The target is an NTF2 fold immunity protein from Bacteroidota: MSKKETLVNPNPEIDGYISNAETAIKIAEAVWLPIYGEGIYNKKPFKAELKDSIWVVEGTVSPDKLGGAPYLRIQKKDGKILEVTHFQ

The starting binder is a nanobody, numbered sequentially rather than by an antibody scheme: QVQLQESGGGLVQPGGSLRLSCIASGRINDNYILGWFRQVPGKERTFVSGIYGRNGATYYVNSVKGRFTISRDRAKNTVYLQMNSLKPEDTAVYYCAALDLVTDTQYWGQGTQVTVSS

A model of the two together, with the target as the first chain:
């Protein structure tokens, strides 16, 4: 019997549609890419933290460089984007 | 290679305005960010404002939002910082910067002094 990895979010109306950090990061990349271009990948690693039902997703800070780290705040429940910025 | 030259600094009273200019020599394309940092003696250089070459998106440090406006003239290879409602804490050497997003190389100007004092 082969083992299968399953990503399951069976109750999105209760648990929120953005149920984990990996999903939050993928959404952030999709939002950032048309704004910043592929230069966002110079700001890896990307990290997501959940604070008060809001995913905070950010790249690695480079305080002496323009663009800083890319940054996004997005609601876990419904994906409402609260803030997109990329300064430091 | 990109070279940057700032101008427009000076002495101004609190509440006054200045416009900084930064002329870039060399090729600036859509894969650059242009912007401004500032430095107070004895402290690290800190970000002020930036503008993306690709889409013209602008961004600012919180302490200058609503008072400073970054803009560019693509034909003149020039970036501007309009500084309104100046405060003594805005006193610093202002540096123009350009980041090449492809190479991750950042170029710096020589700096221009801004002094806000009564």
């Amino acid at each position: 019997m082969s083992k299968k990895e399953t990503l399951v979010n069976p109750n999105p109306e209760i648990d929120g549609y953005i149920s984990n950090a990996e999903t939050a990061i993928k959404i952030a990349e999709a939002v950032w890419l048309p704004i910043y271009g592929e230069g966002i990948y110079n700001k890896k690693p990307f990290k997501a933290e959940l604070k008060d039902s809001i995913w905070v997703v950010e790249g690695t800070v480079s305080p002496d460089k323009l663009g800083g780290a890319p940054y996004l705040r997005i609601q876990k429940k419904d994906g409402k984007i609260l803030e997109v910025t990329h300064f430091q | 290679q990109v070279q940057l030259q700032e101008s427009g600094g000076g002495l101004v009273q609190p509440g006054g305005s200045l416009r900084l200019s930064c002329i870039a020599s060399g090729r600036i394309n859509d894969n650059y960010i242009l912007g401004w940092f500032r430095q107070v003696p004895g402290k690290e250089r800190t970000f002020v404002s930036g503008i993306y070459g690709r889409n013209g998106a602008t961004y600012y440090v919180n302490s200058v939002k609503g008072r400073f406006t970054i803009s560019r003239d693509r034909a003149k290879n020039t970036v501007y910082l309009q500084m309104n409602s100046l405060k003594p804490e805005d006193t610093a050497v202002y540096y123009c910067a350009a980041l090449d997003l492809v190479t991750d190389t950042q170029y710096w100007g020589q700096g221009t002094q801004v002094t806000v004092s009564s």

The site spans the target's P63–G68 loop, a largely helical stretch from P34 to K43, and H86, F87 and Q88 at the end of the chain. All structures, and all verdicts on whether a change helps or harms binding, are computed rather than measured. Each design is compared with the parent sequence, the best so far, and replaces it only by ranking higher.

How does Q106→D compare with the parent sequence in predicted affinity?

Result: It falls far short. In CDR3, Q106 lies against target K65 and hydrogen-bonds to the backbone of target D64 and L66. The variant yields no reliable complex, perhaps because aspartate is shorter and cannot donate those bonds.

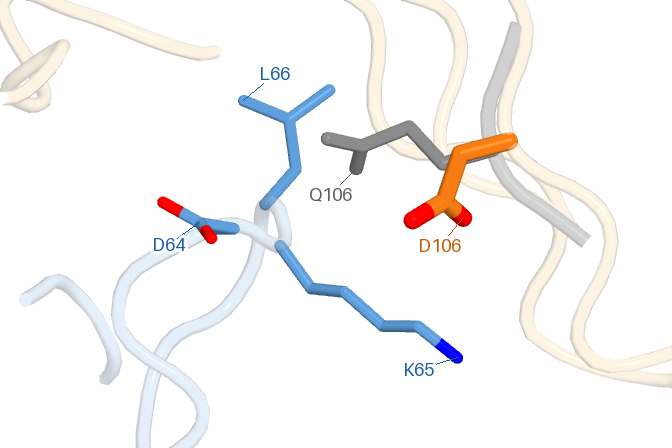
Q106→D beside target D64, K65 and L66, with the old side chain gray, the new one orange and target residues blue. Only one of the repeated predictions is pictured each time, with dashes for its possible hydrogen bonds; the text counts only contacts that most of the models share.

Is I33→R a change we would expect to regret?

Result: Probably; predicted binding drops sharply. I33 in CDR1 rests on target L66. With arginine the binder has no dependable placement, suggesting that a long, charged side chain suits this hydrophobic contact poorly.

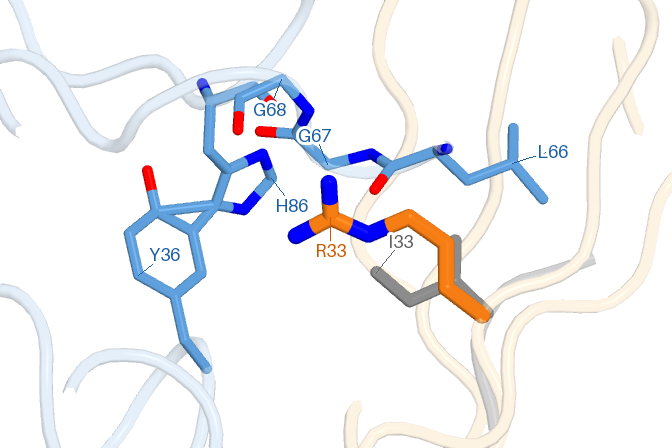
I33→R with target Y36, L66, G67 and H86.

Is modelled binding worse or better with A57→I?

Result: Better, and this becomes the parent sequence. A57 in CDR2 has no lasting contact, while isoleucine just grazes target I35. So light a touch hardly explains the gain.

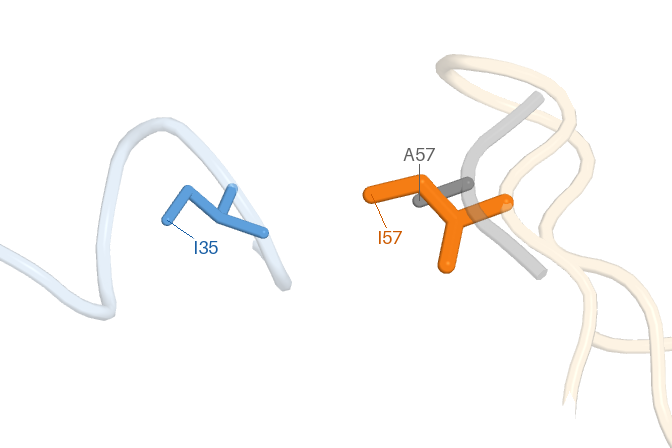
A57→I with target I35.

Is the interaction likely to be reinforced by I33→T/G50→Y/L99→F?

Result: No, it is predicted to be badly undermined, with no convincing complex. I33, G50 in CDR2 and L99 in CDR3 all border target L66. Two larger rings may crowd it while threonine offers less hydrophobic surface, but their effects cannot be separated.

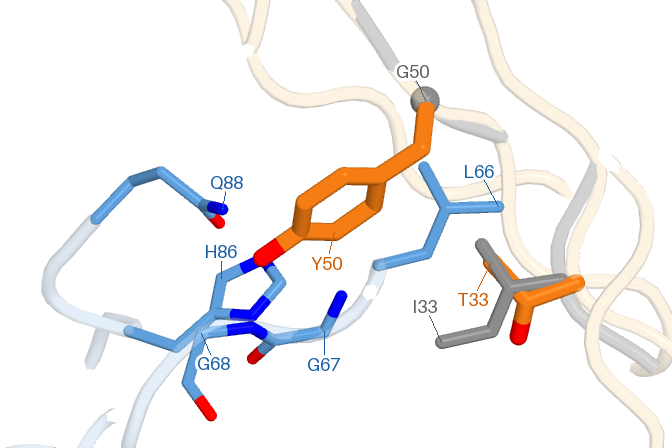
G50→Y and I33→T with target L66, G67, H86 and Q88.

Where does L101→G stand against the parent sequence in computed affinity?

Result: Far below it. L101 in CDR3 leans on target G39. Glycine removes that side chain and may loosen the loop, and this design finds no settled position.

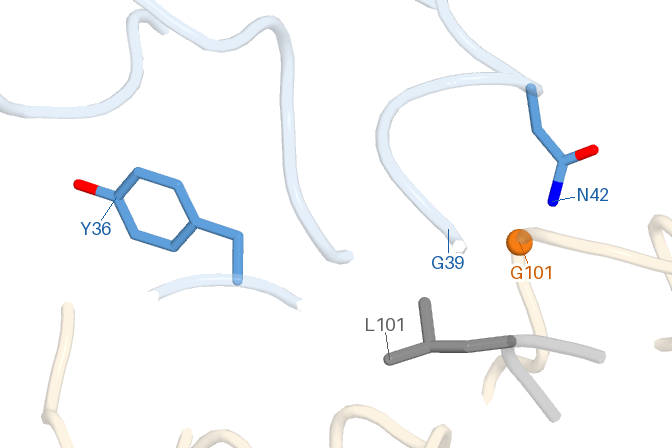
L101→G with target Y36, G39 and N42.

Going by the prediction, would we regret ordering N31→S/Y52→F?

Result: Not really; computed binding is about the same, so the parent stays. Position 31 in CDR1 makes no steady contact either way. In CDR2, F52 loses tyrosine's hydrogen bond to target H86 but still sits against target Y36 and H86, so the ring appears sufficient here.

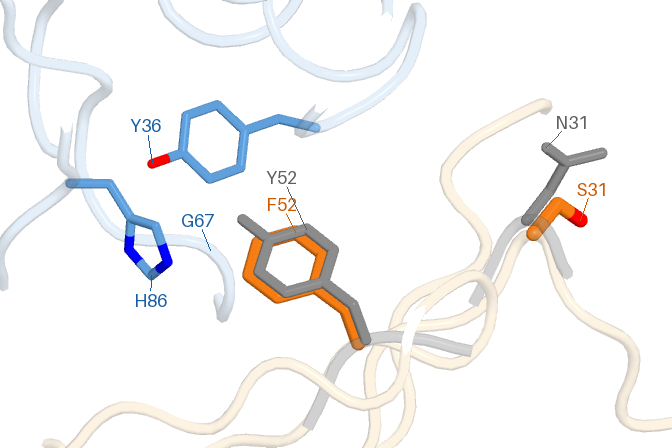
Y52→F and N31→S with target Y36, G67 and H86.

Does D104→L make predicted binding worse or better?

Result: Much worse. D104 in CDR3 touches target N42 and holds target K65 through a salt bridge and a backbone hydrogen bond. Leucine cannot pair with the lysine's charge, which may be why no credible complex emerges.

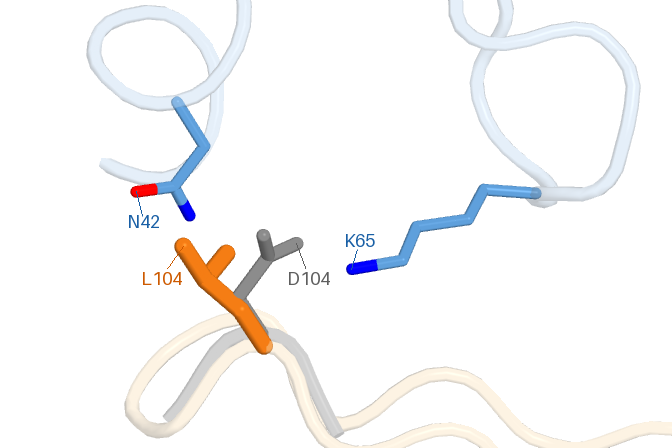
D104→L with target N42 and K65.

Should we expect A98→P/L99→F/L101→S to strengthen the interaction?

Result: No, a large loss is predicted, and the binder's placement becomes uncertain. In the parent, A98 brushes target L66, L99 presses on it, and L101 meets target G39. Proline could distort CDR3, though any of the three might be responsible.

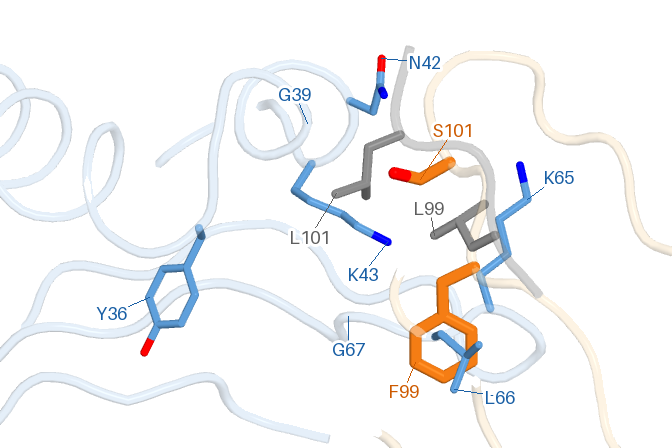
L99→F and L101→S with target G39, N42, K65 and L66.

How does G35→S/N55→D/L99→I measure up in modelled affinity?

Result: It trails far behind, without a trustworthy structure. The binder's G35 in CDR1 and L99 flank target L66, where altered shapes may fit poorly. N55 in CDR2 hydrogen-bonds to the backbone of target I35, a bond aspartate may be unable to keep.

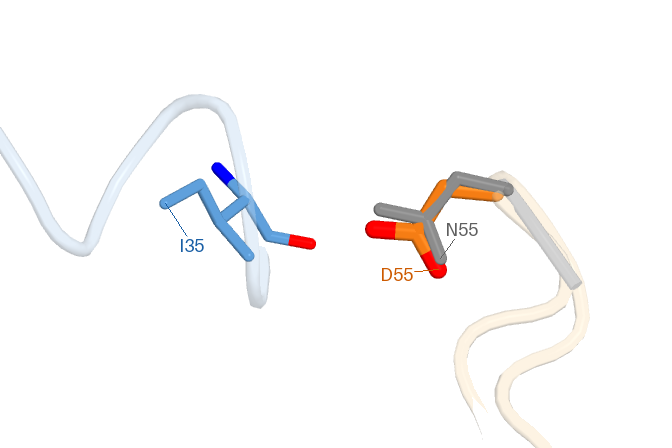
N55→D with target I35.

Is I33→F/Y52→W/L99→S an order we are likely to regret?

Result: Probably; expected binding is far weaker, and no clear docking arrangement appears. I33 and L99 both cover target L66, while Y52 lies on target Y36 and H86. Enlarging two side chains and shrinking the third plausibly spoils that fit.

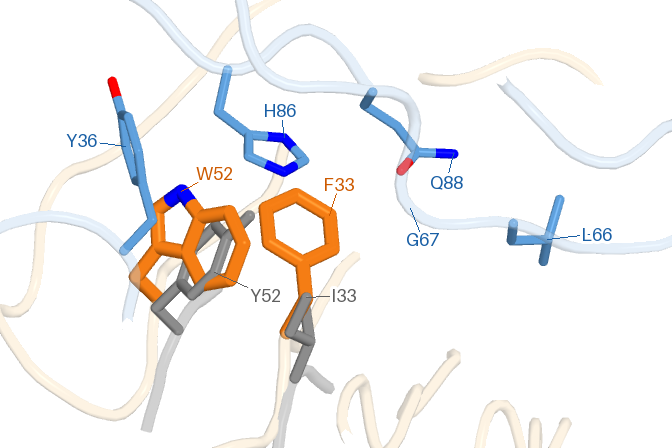
Y52→W and I33→F with target Y36, L66, G67 and H86.

Is computed binding worse or better with I33→V/G50→E/Y59→L?

Result: Better, and all three changes enter the parent sequence. V33 keeps target L66 and adds target G67. Where G50 only skimmed the target, E50 hydrogen-bonds to its G67 backbone, H86 and Q88. In CDR2, L59 gives up tyrosine's bond to target G67 but lies along target H86, F87 and Q88, and Y52 now bonds to G67 too. This polar network may explain the gain, although no change is tested alone.

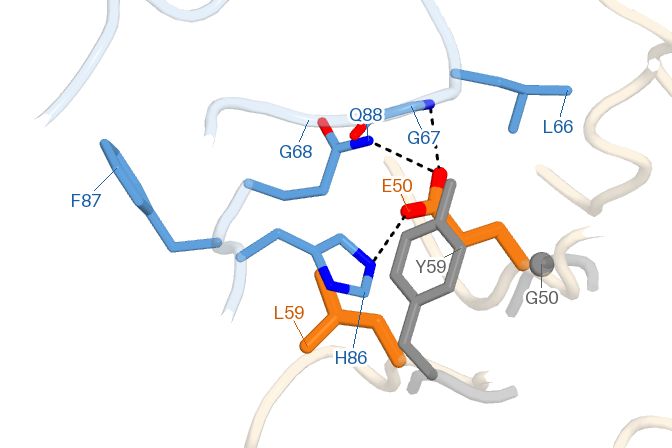
Y59→L and G50→E with target G67, H86, F87 and Q88.

Is V33→Y/G35→W/E50→H likely to reinforce the interaction?

Result: No, the prediction is a severe weakening, with no well-defined complex. Large rings replace two small binder residues beside target L66, probably crowding it, and histidine may not reproduce E50's hydrogen bonds.

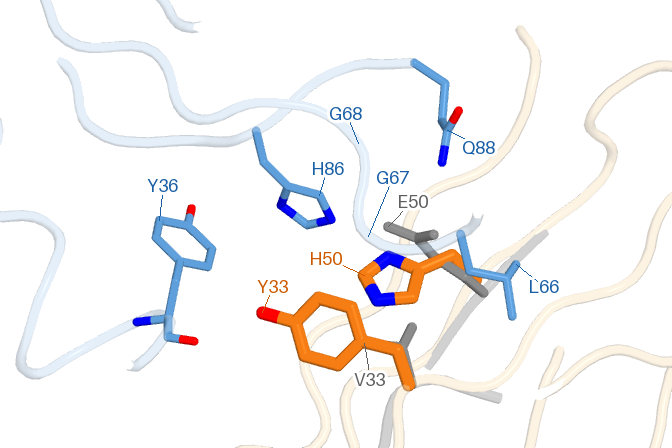
E50→H and V33→Y with target L66, G67, H86 and Q88.

How does V33→L/T58→Q/A97→N compare with the parent sequence in expected affinity?

Result: It falls well short. L33 and N97, in CDR3, still reach target L66, but position 33 and Y52 both lose target G67. In CDR2, Q58 drops threonine's faint contact with target H86, and L59 leaves target F87. Extra bulk around the target's loop may shift the fit.

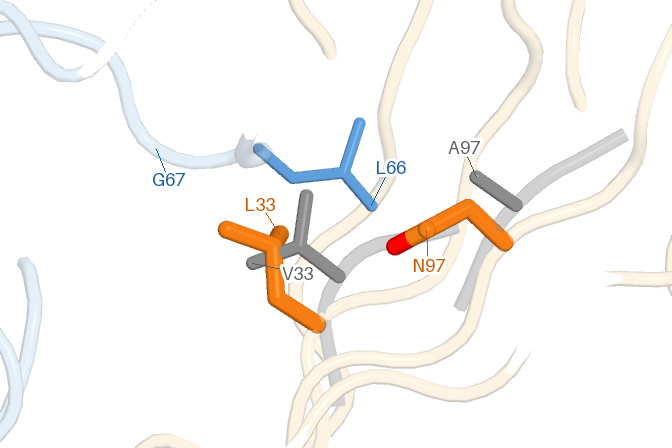
V33→L and A97→N with target L66 and G67.

Would the model have us regret L34→I/R54→A/L59→Q?

Result: Probably; predicted binding declines steeply. Position 34 in CDR1 still only grazes target L66, and A54 in CDR2 loses arginine's slight contact with target I35 and G37. Q59 trades leucine's broad packing for a hydrogen bond to the target's H86 backbone, while V33 and E50 no longer pack against target G67. Lost packing is a plausible cause.

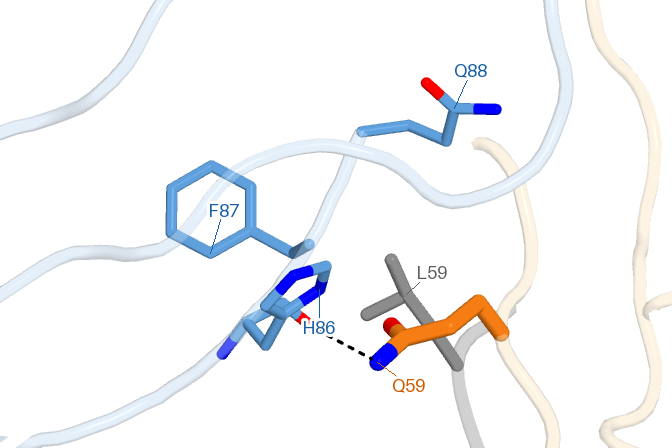
L59→Q with target H86, F87 and Q88.

With E50→G/Y52→F, is predicted binding worse or better?

Result: Far worse, and no reliable complex forms. Both side-chain hydrogen bonds to target G67 are removed, along with E50's to target H86 and Q88. G50 and F52 were tolerated together earlier, perhaps because Y59 was then available to bond to G67.

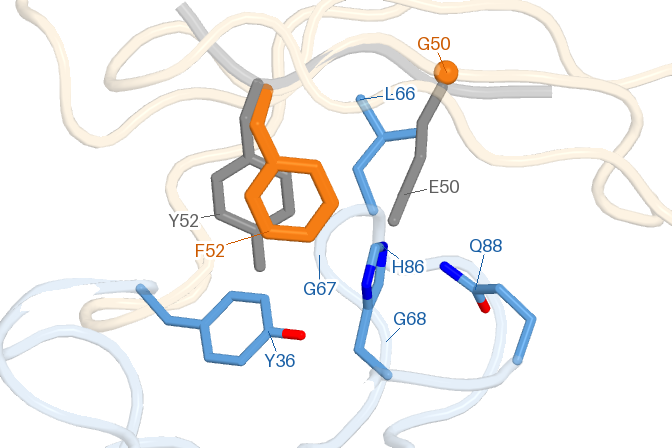
Y52→F and E50→G with target Y36, G67, H86 and Q88.

Can we expect L59→N/D104→Y to tighten the interaction?

Result: No, it is predicted to be greatly weakened. N59 retains only a glancing contact with target Q88, and E50 loses its bond to target H86. Y104 gains packing and a hydrogen bond at target K43 but forfeits the salt bridge to target K65. The new contacts apparently do not repay the losses.

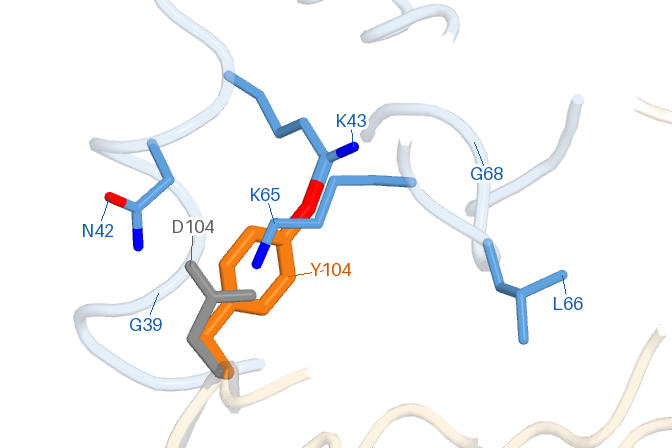
D104→Y with target N42, K43 and K65.

Where does L99→W/L101→G stand against the parent sequence in modelled affinity?

Result: It outperforms the parent and takes its place. L99 met only target L66, whereas W99 spans target G39, K43, K65, L66 and G67. G101 exchanges leucine's light contacts for a backbone hydrogen bond to target N42. Since L101→G alone fared badly in an earlier parent, glycine may be useful here by making room for tryptophan.

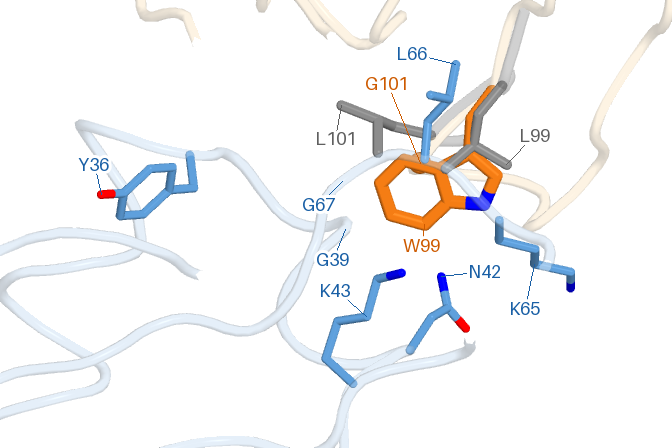
L99→W and L101→G with target G39, N42, K43, K65, L66 and G67.

Is Y52→V a change we should expect to regret?

Result: Probably; computed binding gets worse. Tyrosine covers target Y36, G67 and H86 and bonds to the G67 backbone, while valine scarcely reaches H86. Framework W108 also loses target D64. Valine seems too short to fill the ring's place.

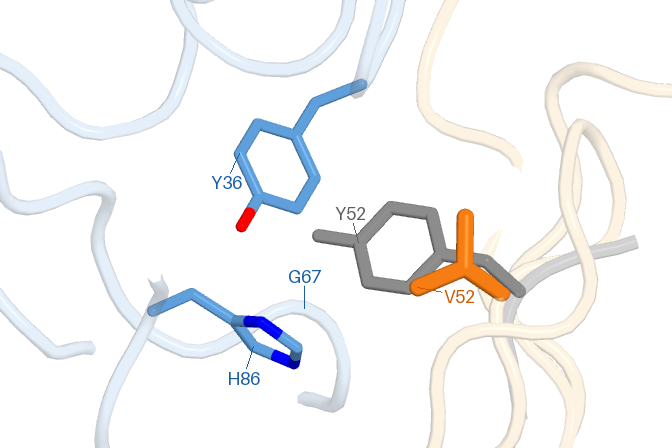
Y52→V with target Y36, G67 and H86.

Is expected binding worse or better with N55→S/D104→L?

Result: Much worse. S55 loses the hydrogen bond to target I35. L104 still touches target N42 but loses both the salt bridge and the backbone bond to target K65, and G101's bond to N42 disappears. This fits the earlier loss with D104→L alone, though serine may contribute.

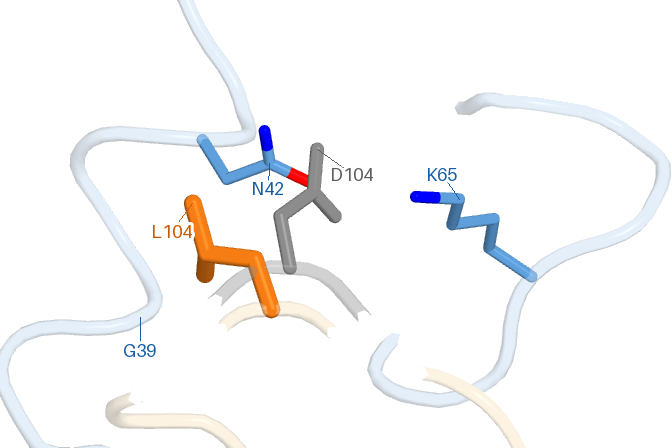
D104→L with target G39, N42 and K65.

The best design carries I33→V/G50→E/A57→I/Y59→L/L99→W/L101→G. Its predicted binding is far better than the starting nanobody's, and its interface is modelled with confidence.

Its sequence is: QVQLQESGGGLVQPGGSLRLSCIASGRINDNYVLGWFRQVPGKERTFVSEIYGRNGITLYVNSVKGRFTISRDRAKNTVYLQMNSLKPEDTAVYYCAAWDGVTDTQYWGQGTQVTVSS

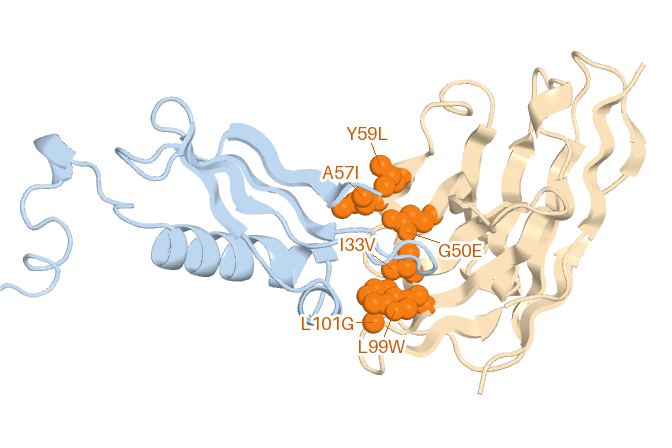
The final complex, with the target pale blue, the binder pale orange and side chains that differ from the start as orange spheres.

The predictions favor a binder that encloses target L66 in hydrophobic side chains: compact V33 and A97, framework F37 and F47, and broad W99, paired with G101. They favor hydrogen bonds to the target loop's backbone from Q106, E50 and Y52, with E50 also reaching target H86 and Q88. The binder's position 104 appears to need an acid facing target K65, position 52 an aromatic ring, and position 59 a side chain that packs against target H86, such as leucine. N55 supplies a bond to target I35, and isoleucine is preferred to alanine at 57.

The predictions disfavor arginine at 33, aspartate at 106, valine at 52, loss of the charge at 104, and glycine at 101 as a lone change. Less certainly, because these changes came in groups, they also discourage added bulk at binder positions 33 and 35, rings at 50 and polar amides at 59.